# Nanobody design against Rhodoblastus 3-hydroxybutyryl-CoA dehydratase

The site on Rhodoblastus 3-hydroxybutyryl-CoA dehydratase posed a problem of mixed chemistry. Its strands placed acidic and basic side chains beside aromatic and aliphatic ones, so a binder had to cover nonpolar surface without stranding a charge. No experiments were involved: all structures and binding effects here were computational predictions.

Target sequence: MTAKWKTYYFEDLSLGMRETIAKTVTHDDIVSFAHLSGDHNPLHLDDDFAAQTQFGKRIAHGLFTASLISAVIGTHMPGPGAIYLQQSLTFKGPVHIGDEVIVSVEVAELIERGARCKLYCLATVAGKPVLEGDALVKVPARKTAAPKETAQA

Starting nanobody: QVQLQESGGGLVQPGGSLRLSCSASGSILSSYRVGWYRQALGKQRELVANIYPSGTASYIDSVKGRFTISRDNAKNMVYLQMNSLKPEDTAVYFCNAENLTLAHPGDTPDYWGQGTQVTVSS

Co-folded model of the target and the binder:
Amino acid sequence: MTAKWKTYYFEDLSLGMRETIAKTVTHDDIVSFAHLSGDHNPLHLDDDFAAQTQFGKRIAHGLFTASLISAVIGTHMPGPGAIYLQQSLTFKGPVHIGDEVIVSVEVAELIERGARCKLYCLATVAGKPVLEGDALVKVPARKTAAPKETAQA
Amino acid sequence: QVQLQESGGGLVQPGGSLRLSCSASGSILSSYRVGWYRQALGKQRELVANIYPSGTASYIDSVKGRFTISRDNAKNMVYLQMNSLKPEDTAVYFCNAENLTLAHPGDTPDYWGQGTQVTVSS
């Protein structure tokens, strides 16, 4: 094992913190997502069908691309212990098999009540947005039992 | 290559208002996260507000309720409306823009303006 996961606690987060992942989309990814979700729309799975559409080639499910946001949030920042509460999504462009999707989340707001964090989410292919949204997550907070030292400055 | 120009700074009395503007040449800001930062004499530069391409805005606690960041993509402009100004708001204000569509693991280029002075007389 080369690395363990990293957990950001609420107190570890600051505005503008960002994490990014890259994922090259494969045929097997799309087939697996179709099976998992039940979305067997031939737009995603059949070259002949897709060739007759405005896209010309098969495209990934929009929600497959969106699932990569969950990967960043769940494994990078805040990482394990974060609880997904809300997600907005705007689909801005197609993702094709073979594309490298770059997905980032950035801390846009910290809400002390309930230790919540709002994250700006972006996915791009070749520098062009394909997906944008905001996530609201509950972040684990540190337990502190240590008494504060009196400010005797 | 992006060049940012701030305007709208000046001298104002406590309780007064100013509106800062950030314009860009060389690129369209609509895909950028745009932030306002400030640096008081002898202090570190600090974030004041951000606005994201989605329209989501964020603020540091000391300016919440007094400052409003907004963008007009048709004019390629970002604004910072500063109300109820206090002497503690005296600083040079800088516009910062980062093109999030060029983000790669570990690095993202950003751009800074030259700054505009805001002075709130006591």

Numbering is sequential along each chain, not by an antibody scheme, and residues belong to the binder unless assigned to the target. At the start, R33 and E98 formed salt bridges with target E106 and R18, respectively, while CDR2 lay across target A108 and Y120. Each mutant was built on and compared with the incumbent, the best design so far.

1. Y52W+S54G+T101S+A103L ranked lower than the starting design. W52 kept the hydrogen bond to target E106 but lost one to the backbone of target V107, and S101 gave up the backbone bond to target G127. L103 reached target R18, but the pose shifted and P53, G54 and L100 no longer rested on target Y120.

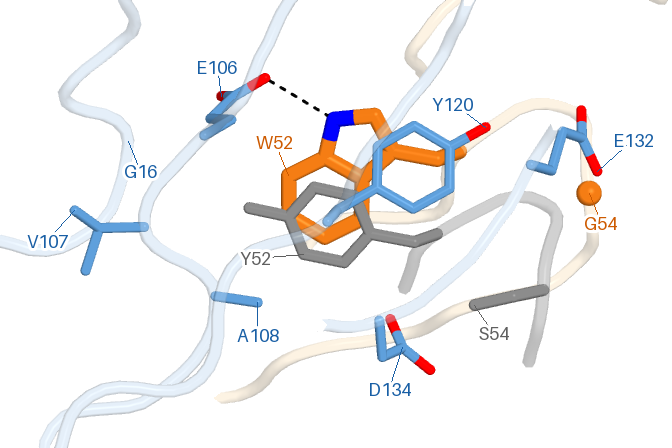
Y52W and S54G near target E106, V107 and Y120, with old side chains gray, new ones orange and target residues blue. Only one of the repeated predictions is pictured each time, with dashes for its possible hydrogen bonds; the text goes by what most predictions agree on, which may be fewer bonds.

2. A57L+P105K gave a predicted gain and became the incumbent. L57 only grazed target A108, and K105 lost the proline's contact with target T20. The benefit may have been indirect, since R33, S54 and T56 now packed against target E106, E132 and D134, respectively.

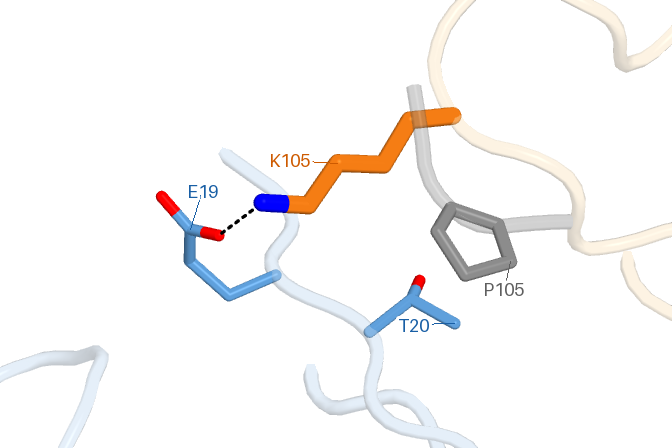
P105K beside target E19 and T20.

3. Y52K+S54G+L57M+L100T ranked far worse, with no reliable pose. Y52 had both hydrogen-bonded to target E106 and covered target A108 and Y120, and L100 had also leaned on that target tyrosine. Lysine and threonine would plausibly cover this patch less well, although neither was tested alone.

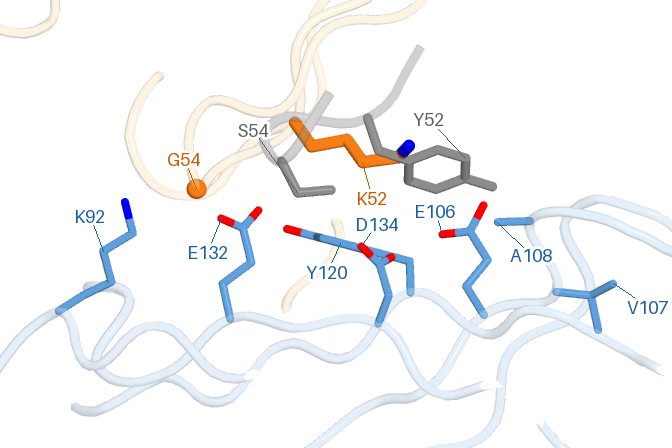
Y52K and S54G with target E106, A108 and Y120.

4. S58A+N99L+L102P produced a large predicted loss. In CDR2, A58 lacked the hydroxyl that had bonded to the backbone of target A108. In CDR3, L99 made no lasting contact, while P102 gained packing on target I102 and T124. The missing hydrogen bond was the clearest cost, but may not explain so large a drop.

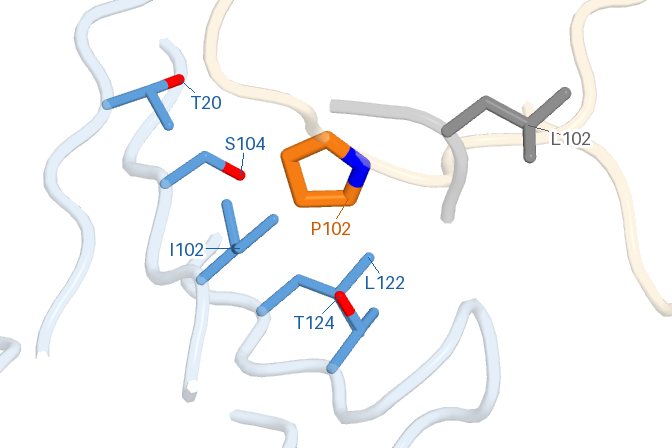
L102P near target I102, L122 and T124.

5. For R33K+S54F+K105N, the predicted effect was negative. K33 preserved the salt bridge to target E106, and position 105 stayed clear of the target. F54 lay against target K92 and E132, losing the backbone hydrogen bond to the latter and the contact with target Y120. A bulky ring apparently suited this charged edge poorly.

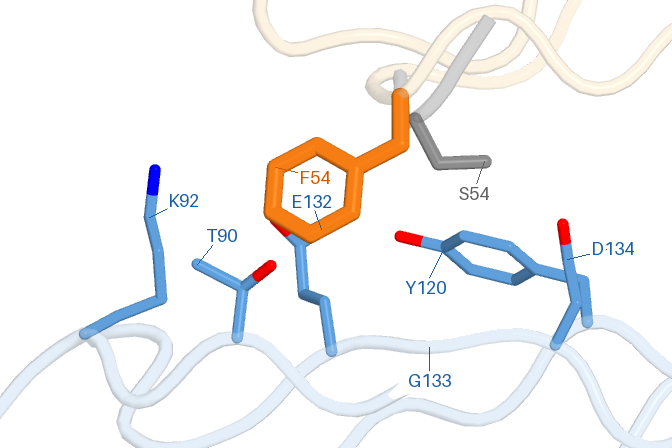
S54F among target K92, Y120 and E132.

6. R33K+Y52M+L100W+T108N ranked much lower. W100 spread over target R18, S104, Y120 and L122 and hydrogen-bonded to target E106, while K33 kept its salt bridge and N108 remained peripheral. M52, however, lost the tyrosine's bond to target E106 and its packing on target A108. Broader CDR3 contact was not enough to rescue the combination.

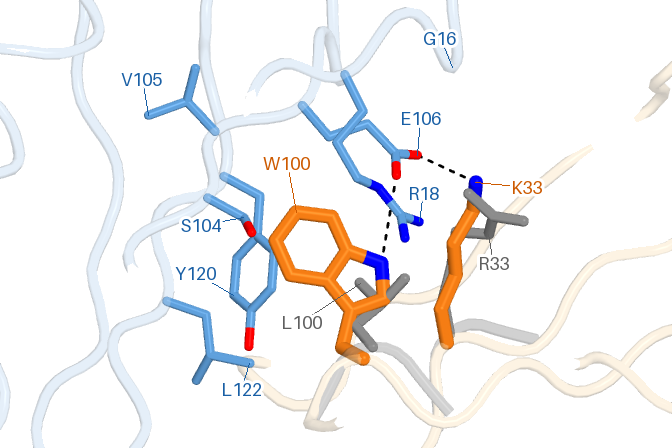
L100W and R33K with target R18, E106, Y120 and L122.

7. S54V+A103L ranked worse. V54 still touched target Y120 and E132 but lost the backbone hydrogen bond to the glutamate, perhaps because its branched side chain constrained the loop. L103 gained contact with target R18, while R33 packed less closely on target E106.

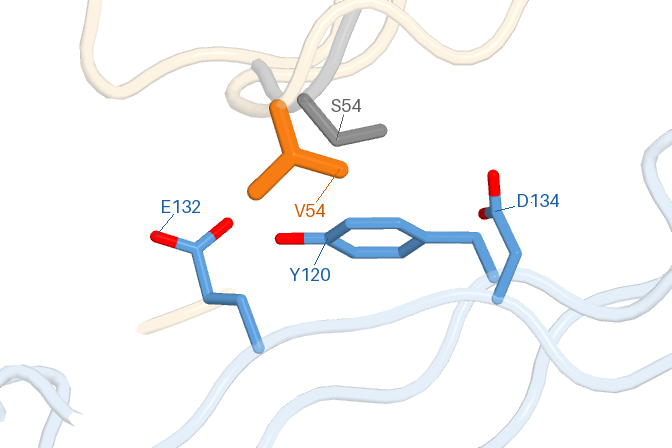
S54V beside target Y120, E132 and D134.

8. A predicted loss followed S58A+A103K. K103 formed a salt bridge with target E100 and lay against target I102, but A58 again dropped the bond to the backbone of target A108. An exposed ion pair competes with water, and may have been poor compensation.

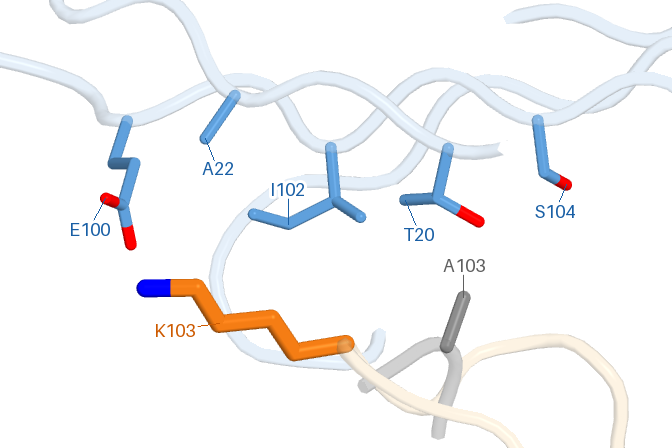
A103K near target E100 and I102.

9. R33Y+T56S+E98D ranked far lower and yielded no dependable complex. The substitutions removed the charge paired with target E106, shortened the acid paired with target R18, and trimmed the threonine bonded to target D134. Disturbing both salt bridges together was a likely cause.

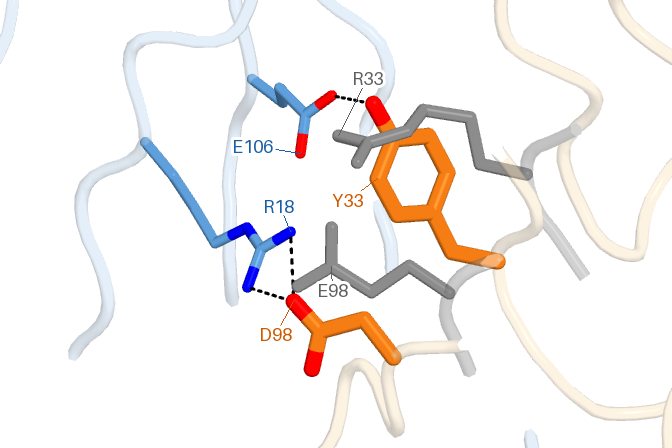
R33Y and E98D with target R18 and E106.

10. R33K+P53G+S54G+H104S ranked higher and was carried forward. K33 maintained the salt bridge to target E106, and G54 kept the backbone bond to target E132. Both glycines gave up packing on target Y120, and S104 only brushed target T20 and I102. The contacts did not explain the gain, though a more flexible CDR2 may have settled with less strain.

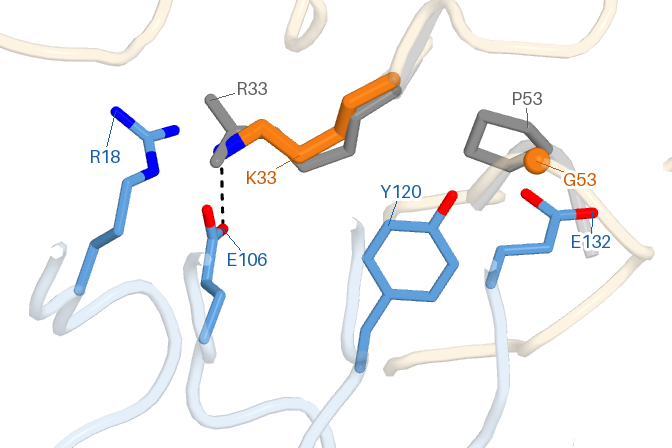
R33K and P53G near target R18, E106 and Y120.

11. With G54V+Y59I+A103L+S104W, the predicted effect was strongly negative, and no credible pose emerged. G54 had bonded to target E132 through its backbone, A103 had rested on target R18, and Y59 and S104 had made only glancing contacts. Enlarging three small residues may have crowded the interface.

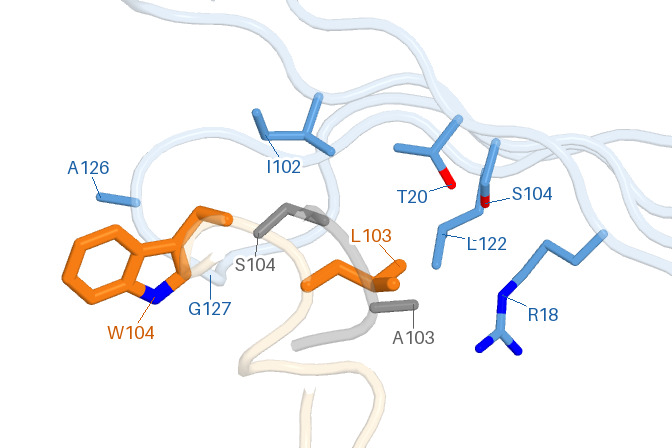
A103L and S104W with target R18, T20 and I102.

12. S30W+S31V+S58P+E98G also ranked far worse, without a trustworthy pose. It removed the side chains through which S30 bonded to target K92, S58 to the backbone of target A108, and E98 to target R18. Any of these polar losses could have mattered.

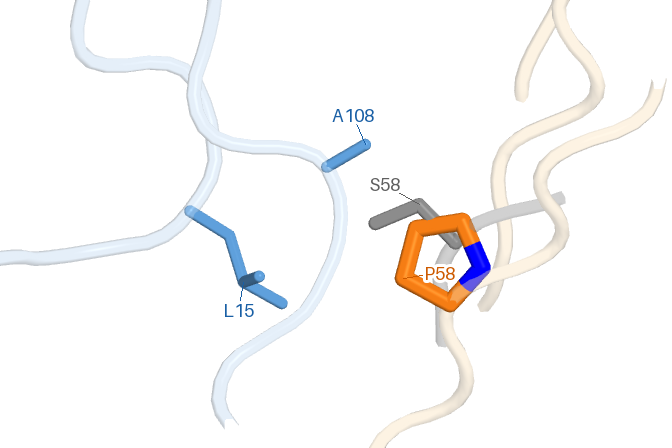
S58P beside target L15 and A108.

13. S31T+K33R+L57I+S104H brought a predicted loss. R33 kept the salt bridge to target E106 but packed less against it, I57 left target A108, and H104 stayed marginal. T31 gained contact with target P129, while T101 lost both that contact and its bond to the backbone of target G127, suggesting competition between CDR1 and CDR3.

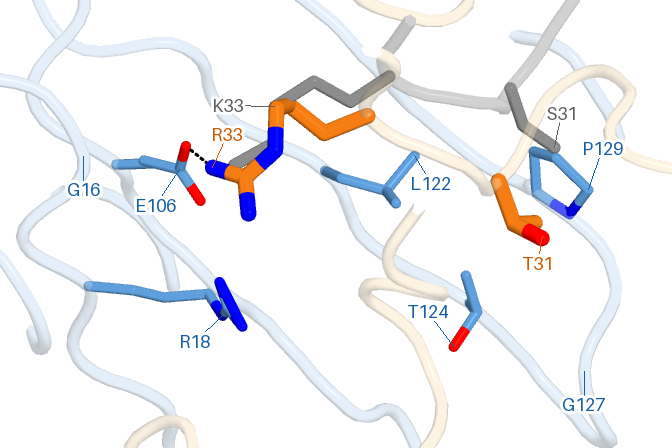
K33R and S31T with target R18, E106 and P129.

14. T56K+A103D ranked much worse. K56 lost the threonine's hydrogen bond to target D134 and sat near target K118, where like charges probably repelled. D103 left target R18 instead of pairing with it. S58 and T101 also lost their bonds to the target backbone, so the disruption spanned both loops.

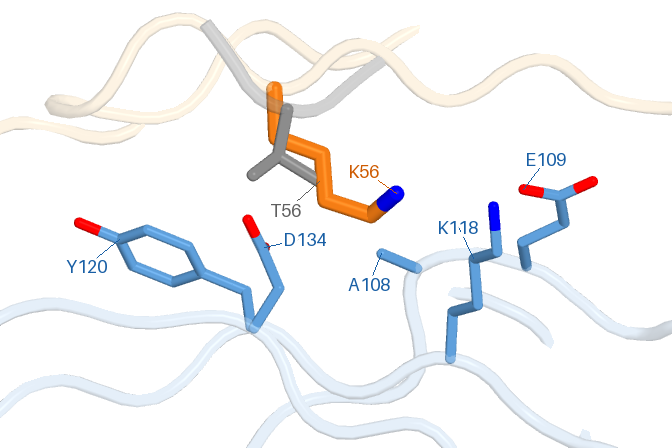
T56K among target A108, K118 and D134.

15. The predicted effect of T101P+L102P+A103S was positive, making this mutant the incumbent. P101 traded the bond to target G127 for packing on target L122, keeping its contact with target T124. Previously uninvolved, position 102 now lay on target R18 and S104, while binder S103 withdrew from that arginine. L100 left target Y120, and Y32 of CDR1 packed there and hydrogen-bonded to target E106. The adjacent prolines may have stiffened CDR3 in a shape that admitted Y32.

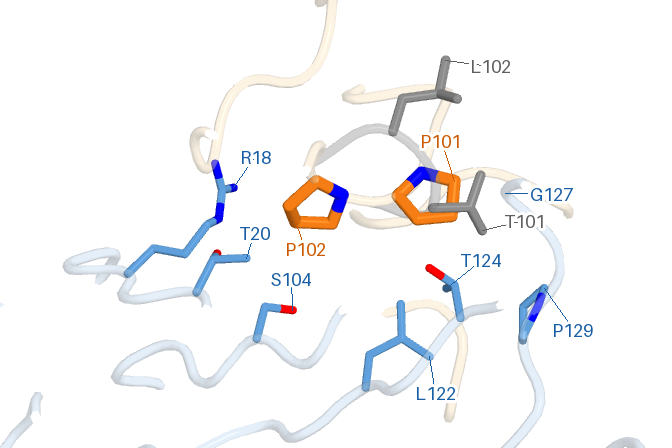
T101P and L102P near target R18, S104, L122 and T124.

16. L29G+S58A ranked lower. Position 29 had no lasting target contact before or after, and A58 once more lacked the bond to target A108. Y32 lost its hold on target E106 and Y120, possibly because glycine loosened CDR1. A new salt bridge from K64 to target E109 did not make up the difference.

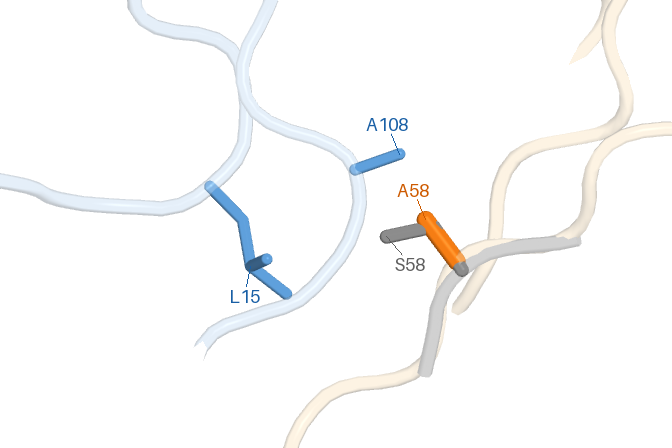
S58A with target L15 and A108.

17. L29G+S58A+D107P likewise gave a predicted loss. Neither aspartate nor proline at 107 engaged the target, and the same interactions of S58 and Y32 disappeared. Every mutant containing S58A had fared worse, which implicated the hydroxyl, although the substitution never appeared alone.

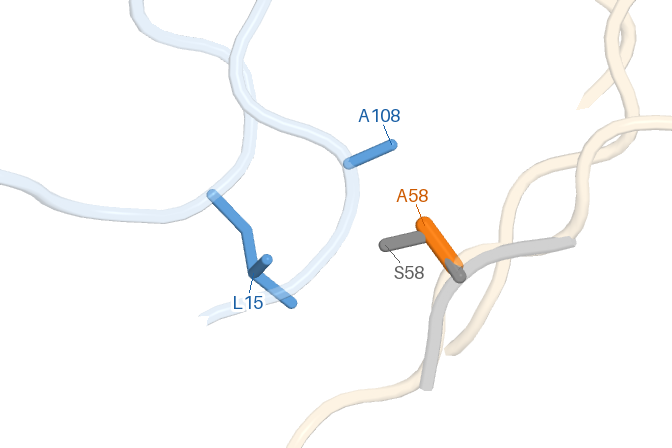
S58A next to target L15 and A108.

18. Y32R+P101H ranked worse. R32 made no stable contact despite the acidic target E106, forfeiting the tyrosine's hydrogen bond and its packing on target Y120 and L122. H101 bonded backbone to backbone with target G127 but left target L122 and T124, and P102 came away from target R18. New bonds from binder S104 to target E100 apparently could not replace this packing.

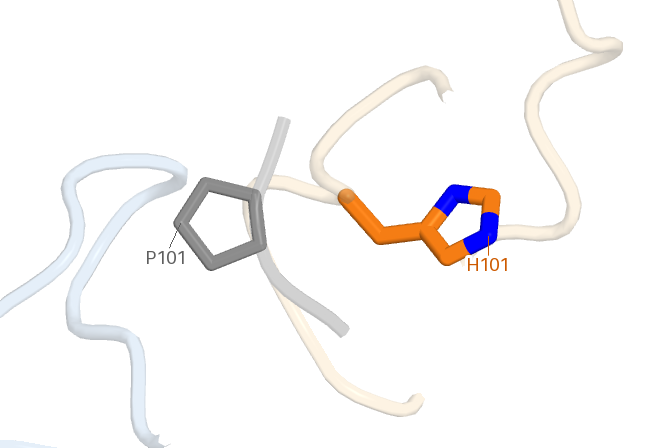
P101H, with the old binder overlaid on the new pose and no target residue near enough to draw.

The best design overall was mutant 15, which also carried the substitutions of mutants 2 and 10. It ranked far higher than the start, with a confidently predicted interface.

Final nanobody: QVQLQESGGGLVQPGGSLRLSCSASGSILSSYKVGWYRQALGKQRELVANIYGGGTLSYIDSVKGRFTISRDNAKNMVYLQMNSLKPEDTAVYFCNAENLPPSSKGDTPDYWGQGTQVTVSS

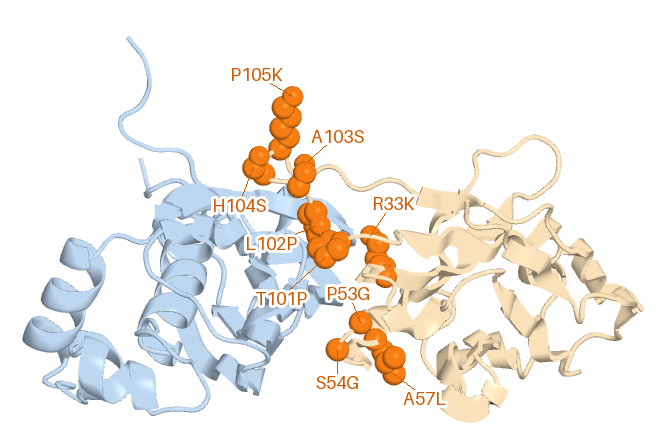
The final complex, with the target pale blue, the binder pale orange and side chains that differ from the start as orange spheres.

The predictions favored a binder that satisfied the target's charges while covering the strand surface between them. Target E106 took a salt bridge from K33 and hydrogen bonds from Y32 and Y52, whose rings also covered target Y120. Target R18 paired with E98. Small hydroxyl side chains suited positions 56 and 58, bonding to target D134 and the backbone of target A108. Glycine or serine at 54 allowed a backbone hydrogen bond, and compact prolines at 101 and 102 fitted against target L122, T124 and R18.

The predictions disfavored mutants with bulk at 54, a positive charge near target K118, replacement of either interface tyrosine, or loss of the S58 hydroxyl or the central salt bridges. Extra peripheral contacts did not offset such changes. Because substitutions always came in groups, these preferences remained inferences about individual positions.